Designing a minibinder against a Saccharibacteria glutaredoxin

The target is a glutaredoxin family protein from a Candidatus Saccharibacteria bacterium, and the binder has 92 residues.

Target sequence: MTTLYSSPDCAYCHMVREYLKKKKVHFKEYDISDNPKAFNWVKENAPVIATPVVDIDGKIIVGFDRQKIDAALAR

Starting binder: SKKELKEVKEKFKKQVEEGLKEELKEFELEMKPEKKNPYPGVLVVRAIVKLKGKEPGKDTFDVYIPPKVDEKYVKALIDLLRLMIKEIRENQ

A model of the two together, with the target as the first chain:
């Protein structure tokens, strides 16, 4: 399961979203500014509370990091 | 408490700028507070990174600054900003 944690008007969140669509990845998306559970998840699991954060089958990727996204998807 | 959060933000910003001082010879970093703060005790800032002399793009993301920020948090943000800078360089 792939999950995108995002915020409003976040350009790099848009880039991740479009990259996942291009790769034809099925994913869920949560706005951490409007979802306390999603906010707390990022707080507990990421090294910085920032967006975007991508969770690909438990691999946590902060920012638009194509190399890490591709590696997680290849597993 | 708004005054204390502002002071924390300014100290945090200075730490981040010091860690990026080489990159900031070529790039500009701006950290703007967001008006809406949905969570108590957390300051939301928008970080904007751009090449000097270029029009500002939409290279932005949100960072949440908790009341206590340690050295590991600052390092994690610096690493994220360096990733963004790499992405900007590759898309020039």
């Amino acid at each position: 399961m792939t999950t995108l944690y995002s915020s409003p008007d976040c350009a790099y969140c848009h880039m991740v979203r479009e990259y996942l669509k291009k790769k034809k990845v099925h994913f869920k998306e949560y706005d951490i500014s409007d979802n306390p559970k999603a906010f707390n998840w990022v707080k507990e699991n990421a090294p910085v509370i920032a967006t975007p954060v991508v969770d690909i089958d438990g691999k946590i990727i902060v920012g638009f990091d194509r190399q890490k996204i591709d590696a997680a998807l290849a597993r | 408490s708004k005054k204390e959060l502002k002071e924390v933000k300014e100290k945090f910003k200075k730490q981040v700028e010091e860690g990026l001082k080489e990159e900031l010879k070529e790039f500009e970093l701006e950290m703007k507070p967001e008006k809406k703060n949905p969570y108590p005790g957390v300051l939301v800032v928008r970080a904007i990174v751009k090449l000097k002399g270029k029009e500002p793009g939409k290279d932005t993301f949100d960072v949440y600054i908790p009341p206590k920020v340690d050295e590991k948090y600052v390092k994690a943000l610096i690493d994220l900003l360096r990733l963004m800078i790499k992405e900007i360089r590759e898309n020039q």

The site consists mostly of loops. It includes the target's S7–Y12 segment, I32–F39 region, P47–P52 loop and V62–R66 stretch. The starting binder lays strand 3 along target I49–T51, with helix 2 and a loop covering the neighbouring surface.

None of these binders has been made or assayed, so all structures and outcomes are computed. Each trial modifies the incumbent, the best design so far, and is compared with it. Residues belong to the binder unless marked as the target's.

Trial 1. F61I+E87D, in strand 3 and helix 2, is predicted to improve binding. Position 61 shifts its contact from target A50 to target Y12 and T51. The shorter D87 keeps the salt bridge to target R66 and adds a hydrogen bond to target Y12. Either replacement could be responsible, and both enter the incumbent.

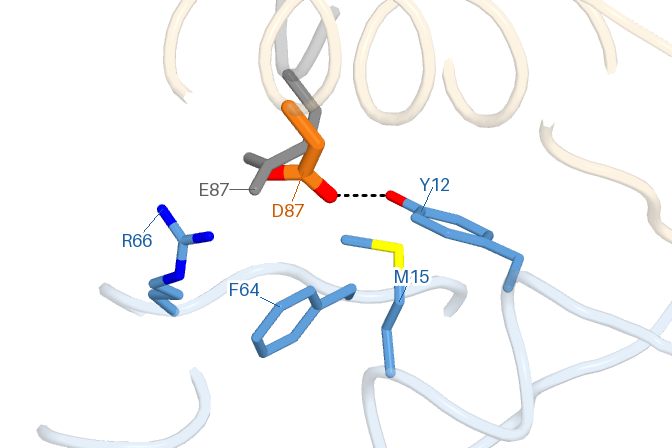
E87D with target Y12, M15, F64 and R66; old side chains are gray, new ones orange and target residues blue. Each close-up shows one of several predicted models, with close polar atoms joined by dashes; the text goes by what most predictions agree on, which may be fewer bonds.

Trial 2. L83M+M84R, both in helix 2, underperforms in silico. M83 extends its reach beyond target D65 to target Y12, G63 and F64, while R84 still meets target Y12. However, R46 and T60 lose their hydrogen bonds to the target's P8 and A11 backbone, which may outweigh the added packing.

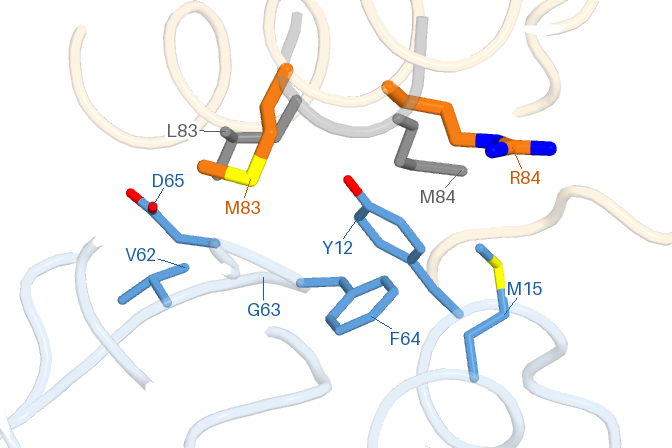
L83M+M84R with target Y12 and V62–D65.

Trial 3. P38Q+R46Y+A76L+L77A, spanning a loop, strand 2 and helix 2, is predicted to be strongly deleterious. No reliable complex emerges. Losing R46's hydrogen bond to the target P8 backbone, or crowding target P47 and V48 with leucine, could contribute.

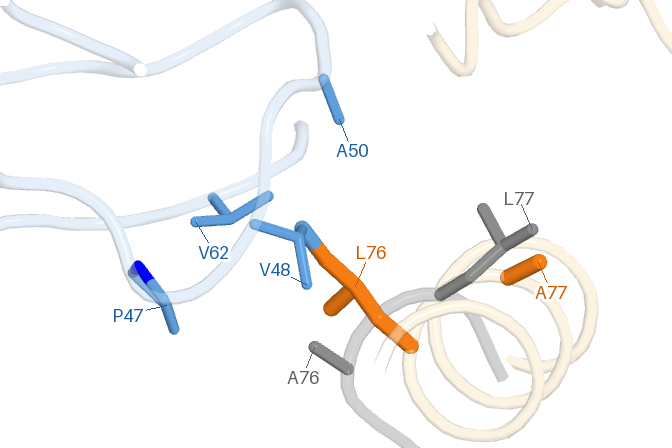
A76L+L77A with target P47, V48, A50 and V62.

Trial 4. Y39M+D62E+L83N+D87L, in a loop, strand 3 and helix 2, is predicted to impair binding severely. Methionine cannot make Y39's hydrogen bonds to the backbone of target I32 and N35. E62 still bonds to target S7, but N83 only grazes target D65, and L87 exchanges polar bonds for packing against target Y12. The cost cannot be assigned to one replacement.

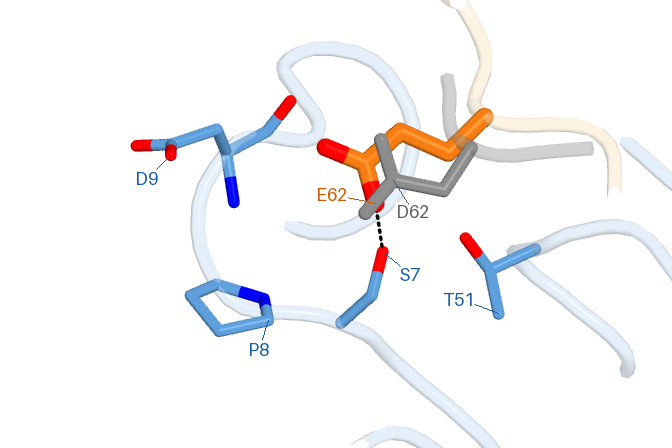
D62E with target S7, P8, D9 and T51.

Trial 5. Y39V+R46T+V63D+L83G, touching a loop, both interface strands and helix 2, falls far below the incumbent in silico. Its placement is uncertain. It removes long side chains that reached the target and puts a charge near the nonpolar target V48–A50, both plausible liabilities.

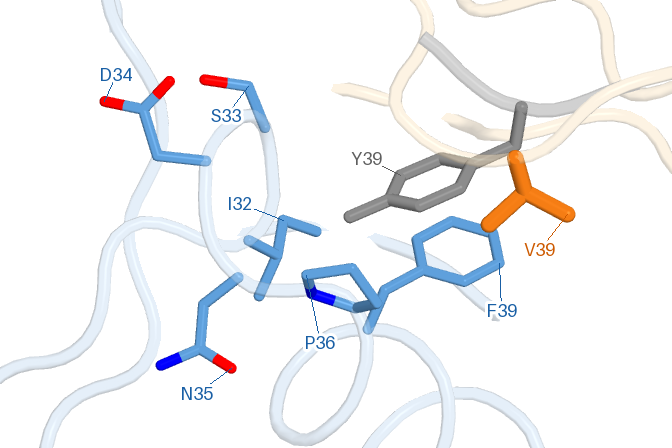
Y39V with target I32–P36 and F39.

Trial 6. Y64F, in strand 3, is predicted to be neutral. The ring stays against target I32, F39 and I49 and now touches target S33, while the backbone remains paired with target I49. The hydroxyl appears dispensable in this largely hydrophobic patch. The incumbent is unchanged.

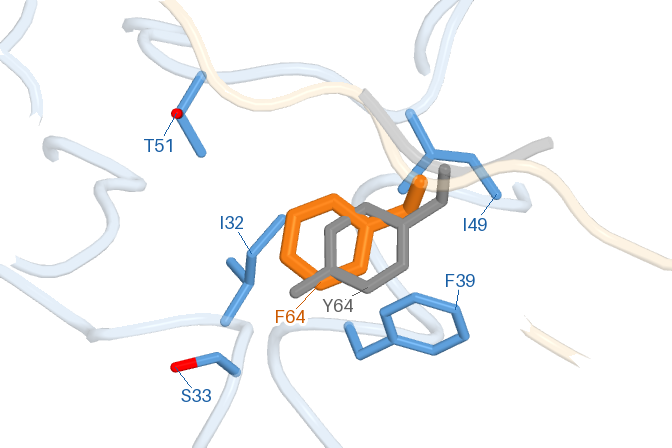
Y64F with target I32, S33, F39, I49 and T51.

Trial 7. P38S+Y64F+A76V+D87L, in a loop, strand 3 and helix 2, outperforms the incumbent in silico. S38 lets go of target S33, which F64 now touches, and V76 keeps alanine's partners. L87 gives up the salt bridge and hydrogen bond to rest against target Y12 and F64, aromatic rings that suit leucine. Loop residue D59 now bonds to target Y12. All four replacements are carried forward, though none is individually shown to help.

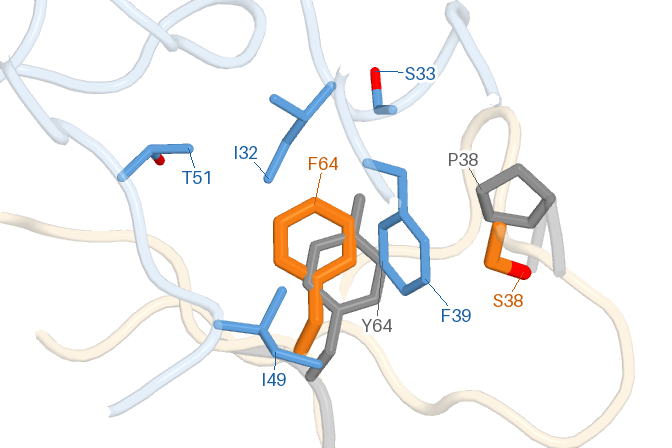
Y64F+P38S with target I32, S33, F39, I49 and T51.

Trial 8. F64R+M84F, in strand 3 and helix 2, is predicted to destabilize the complex greatly. No dependable binding mode is found. Arginine brings charge to the hydrophobic patch at target I32, F39 and I49, a likely mismatch, although a rigid ring at 84 could also fit poorly beside target Y12.

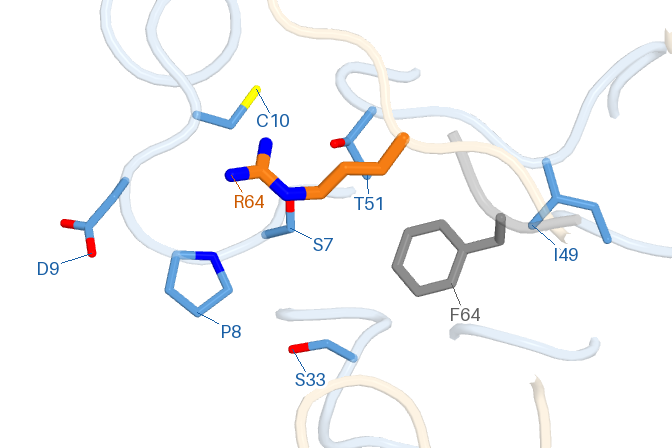
F64R, laid onto the earlier design's pose, with target S7–C10, S33, I49 and T51.

Trial 9. R46Y+V76W, in strand 2 and helix 2, underperforms badly in silico. The binder cannot be positioned with confidence. Tyrosine removes the guanidinium that bonded to the backbone of target P8 and D9, and tryptophan may be too large against target P47 and V48.

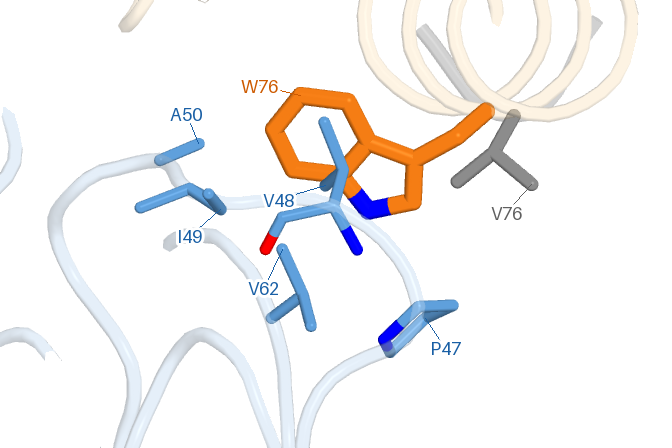
V76W, laid onto the earlier design's pose, with target P47–A50 and V62.

Trial 10. R46W+K58V+P66I+L87M, in strand 2, two loops and helix 2, is predicted to be highly deleterious. The modelled arrangement is too uncertain to read. R46 is again lost, but so are P66, which lay against target I49, and L87, so the cause remains open.

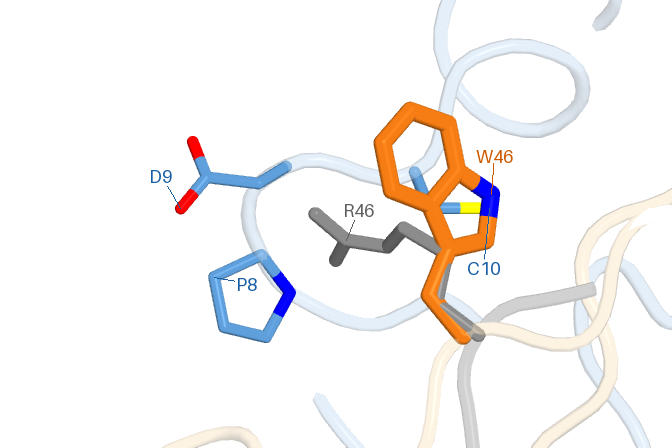
R46W with target P8, D9 and C10.

Trial 11. V42I+D59E+T60V+D62L, in loops and strand 3, is predicted to impair binding sharply. I42 still meets target F39, and backbone pairing survives. Yet the side-chain hydrogen bonds from D59 to target Y12, T60 to the target A11 backbone, and D62 to target S7 all disappear. This edge seems to need well-placed polar groups.

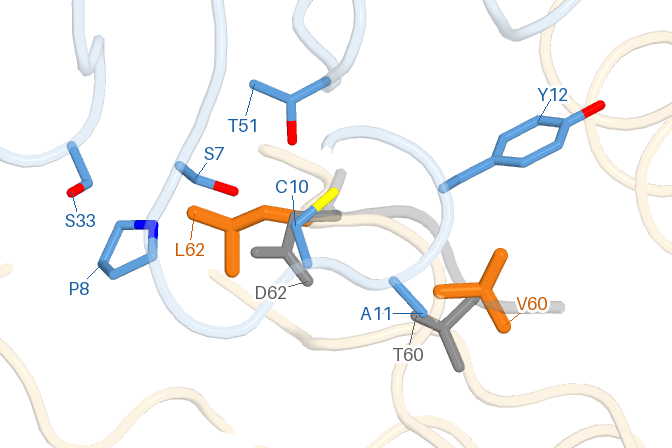
D62L+T60V with target S7, P8, C10–Y12, S33 and T51.

Trial 12. K36N+L80H+L83H+M84V, in a loop and helix 2, underperforms by a wide margin in silico. No credible docked structure results. K36 had no stable target partner, so suspicion falls on the helix, where polar histidines and a short valine replace the nonpolar cover over target V62, D65 and Y12.

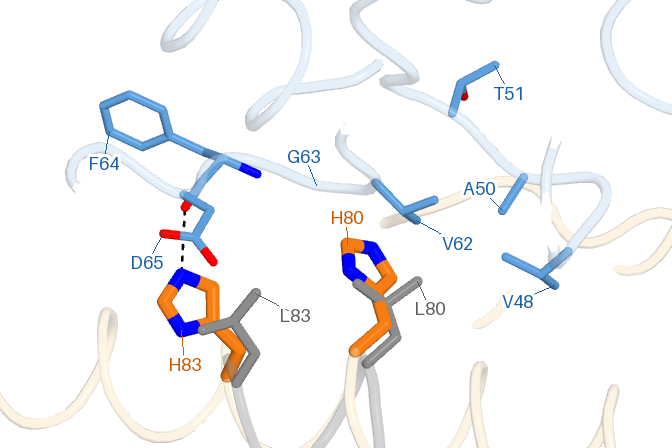
L80H+L83H with target V48, A50, T51 and V62–D65.

Trial 13. D59T, in the loop before strand 3, is predicted to destabilize the complex. Aspartate both touches and hydrogen-bonds to the side chain of target Y12, whereas threonine bonds only to its backbone. Gains elsewhere, including I61 against target T51, apparently do not compensate.

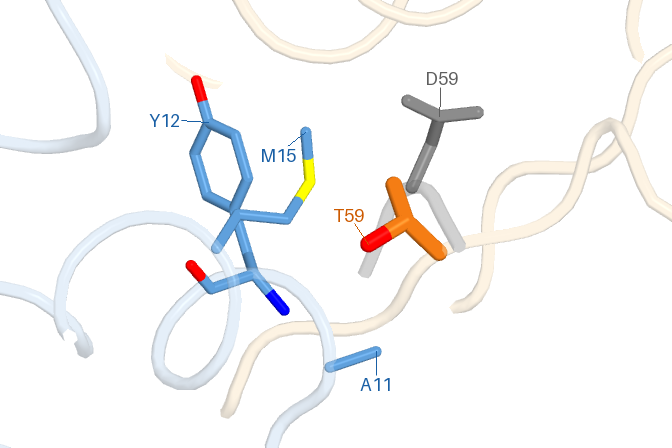
D59T with target A11, Y12 and M15.

Trial 14. D62R, in strand 3, is predicted to be deleterious. Arginine keeps the bond to target S7 and reaches the target P8 backbone, but backbone pairing with target T51 is lost. R46 releases target P8, and T60 loses its bonds to target A11 and Y12. The long, positive side chain seems to disturb its neighbours.

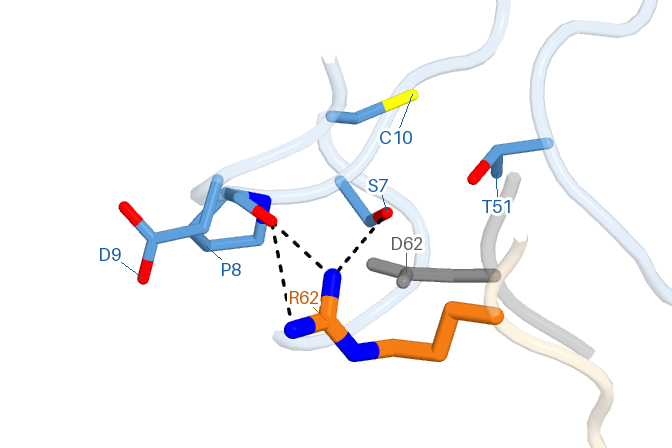
D62R with target S7–C10 and T51.

Trial 15. V76A, in helix 2, is predicted to be beneficial. Both residues touch target P47 and V48, so the contacts do not explain the gain. Alanine's small size or greater helix propensity may help. This return to the starting residue becomes the incumbent, and suggests that trial 7 advanced despite A76V.

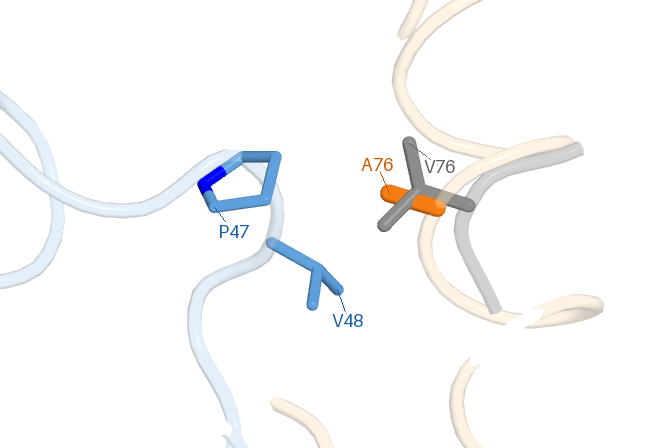
V76A with target P47 and V48.

Trial 16. T60S+L87D, in strand 3 and helix 2, is predicted to impair binding. Serine preserves threonine's hydrogen bonds. D87 bonds to target Y12 but gives up leucine's packing against target Y12 and F64. That is the more visible loss, although the missing methyl at 60 may also matter.

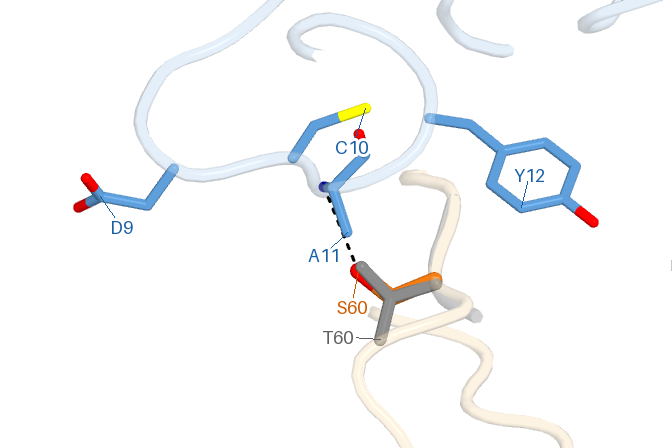
T60S with target D9–Y12.

Trial 17. D59T+T60S, at the entry to strand 3, underperforms in silico. S60 again keeps its bonds, while T59 touches target Y12 without hydrogen-bonding to it. Trial 13 suggests that D59T could suffice to explain the decline.

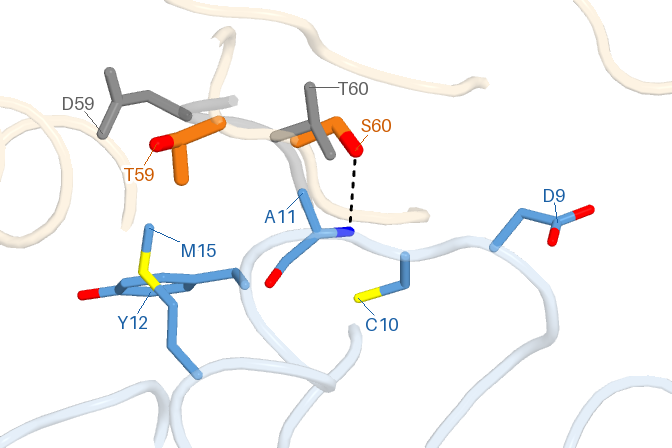
T60S+D59T with target D9–Y12 and M15.

Trial 18. D62N+L87D, in strand 3 and helix 2, is predicted to be strongly destabilizing. N62 keeps its bonds to target S7 and T51 and adds one to the target P8 backbone. As in trial 14, R46 releases target P8 and T60 unpairs from target Y12. D87 forms a salt bridge with target R66, but leucine's packing is gone.

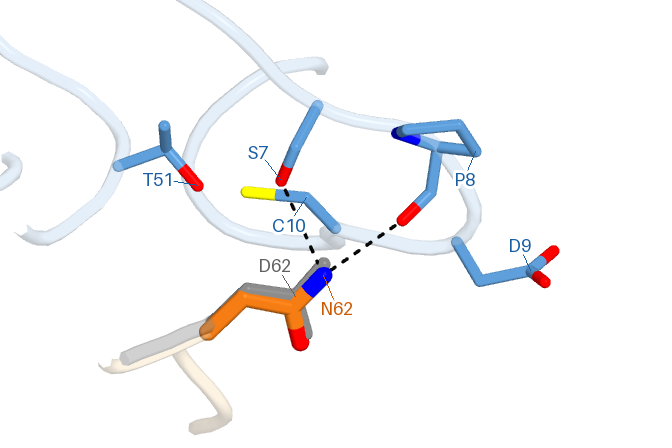
D62N with target S7–C10 and T51.

Trial 19. R46F+D59W+L83F+I88V, in strand 2, a loop and helix 2, is predicted to impair binding greatly. W59 still bonds to target Y12, but F46 and V88 make no lasting target contact, and F83 loses target G63. K35 takes over R46's backbone partners, target P8 and D9, without rescuing the design.

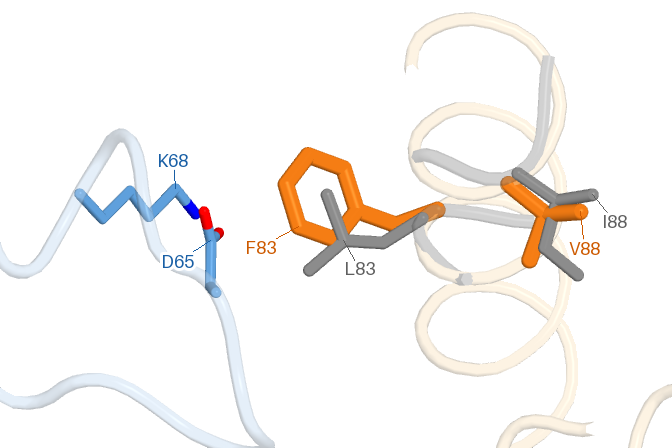
L83F+I88V with target D65 and K68, the old binder laid onto the new pose.

The best design comes from trial 15 and differs from the start by P38S+F61I+Y64F+E87L. It far outperforms the start in silico, with a confidently predicted interface.

Final binder: SKKELKEVKEKFKKQVEEGLKEELKEFELEMKPEKKNSYPGVLVVRAIVKLKGKEPGKDTIDVFIPPKVDEKYVKALIDLLRLMIKLIRENQ

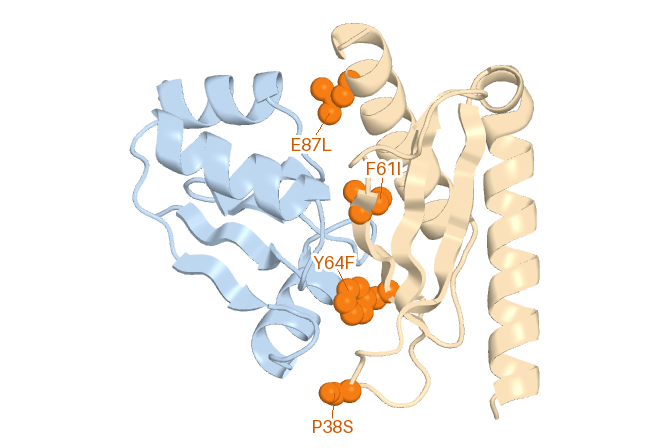
The final complex, with the target pale blue, the binder pale orange and side chains that differ from the start as orange spheres.

The predictions favor a strand whose backbone pairs with target Y12, T51 and I49 through positions 60, 62 and 64. Beside it, they favor aspartate at 59 for target Y12, a hydroxyl at 60 for the target A11 backbone, and aspartate at 62 for target S7. R46 and Y39 also bond to target backbone. Every variant replacing either fares much worse, though neither is replaced alone.

The remaining surface favors mostly hydrophobic side chains: Y39 and an aromatic residue at 64 around target I32 and F39, Y73 against target V48 and I49, and a small alanine at 76. I61, L80, L83, M84 and L87 cover target Y12 and V62–D65, and the salt bridge to target R66 appears optional.

The clearest replacements to avoid are threonine at 59, arginine at 62 and valine at 76. Combined replacements also caution against charge at 64, greater bulk at 76, and polar residues at 80, 83 and 84.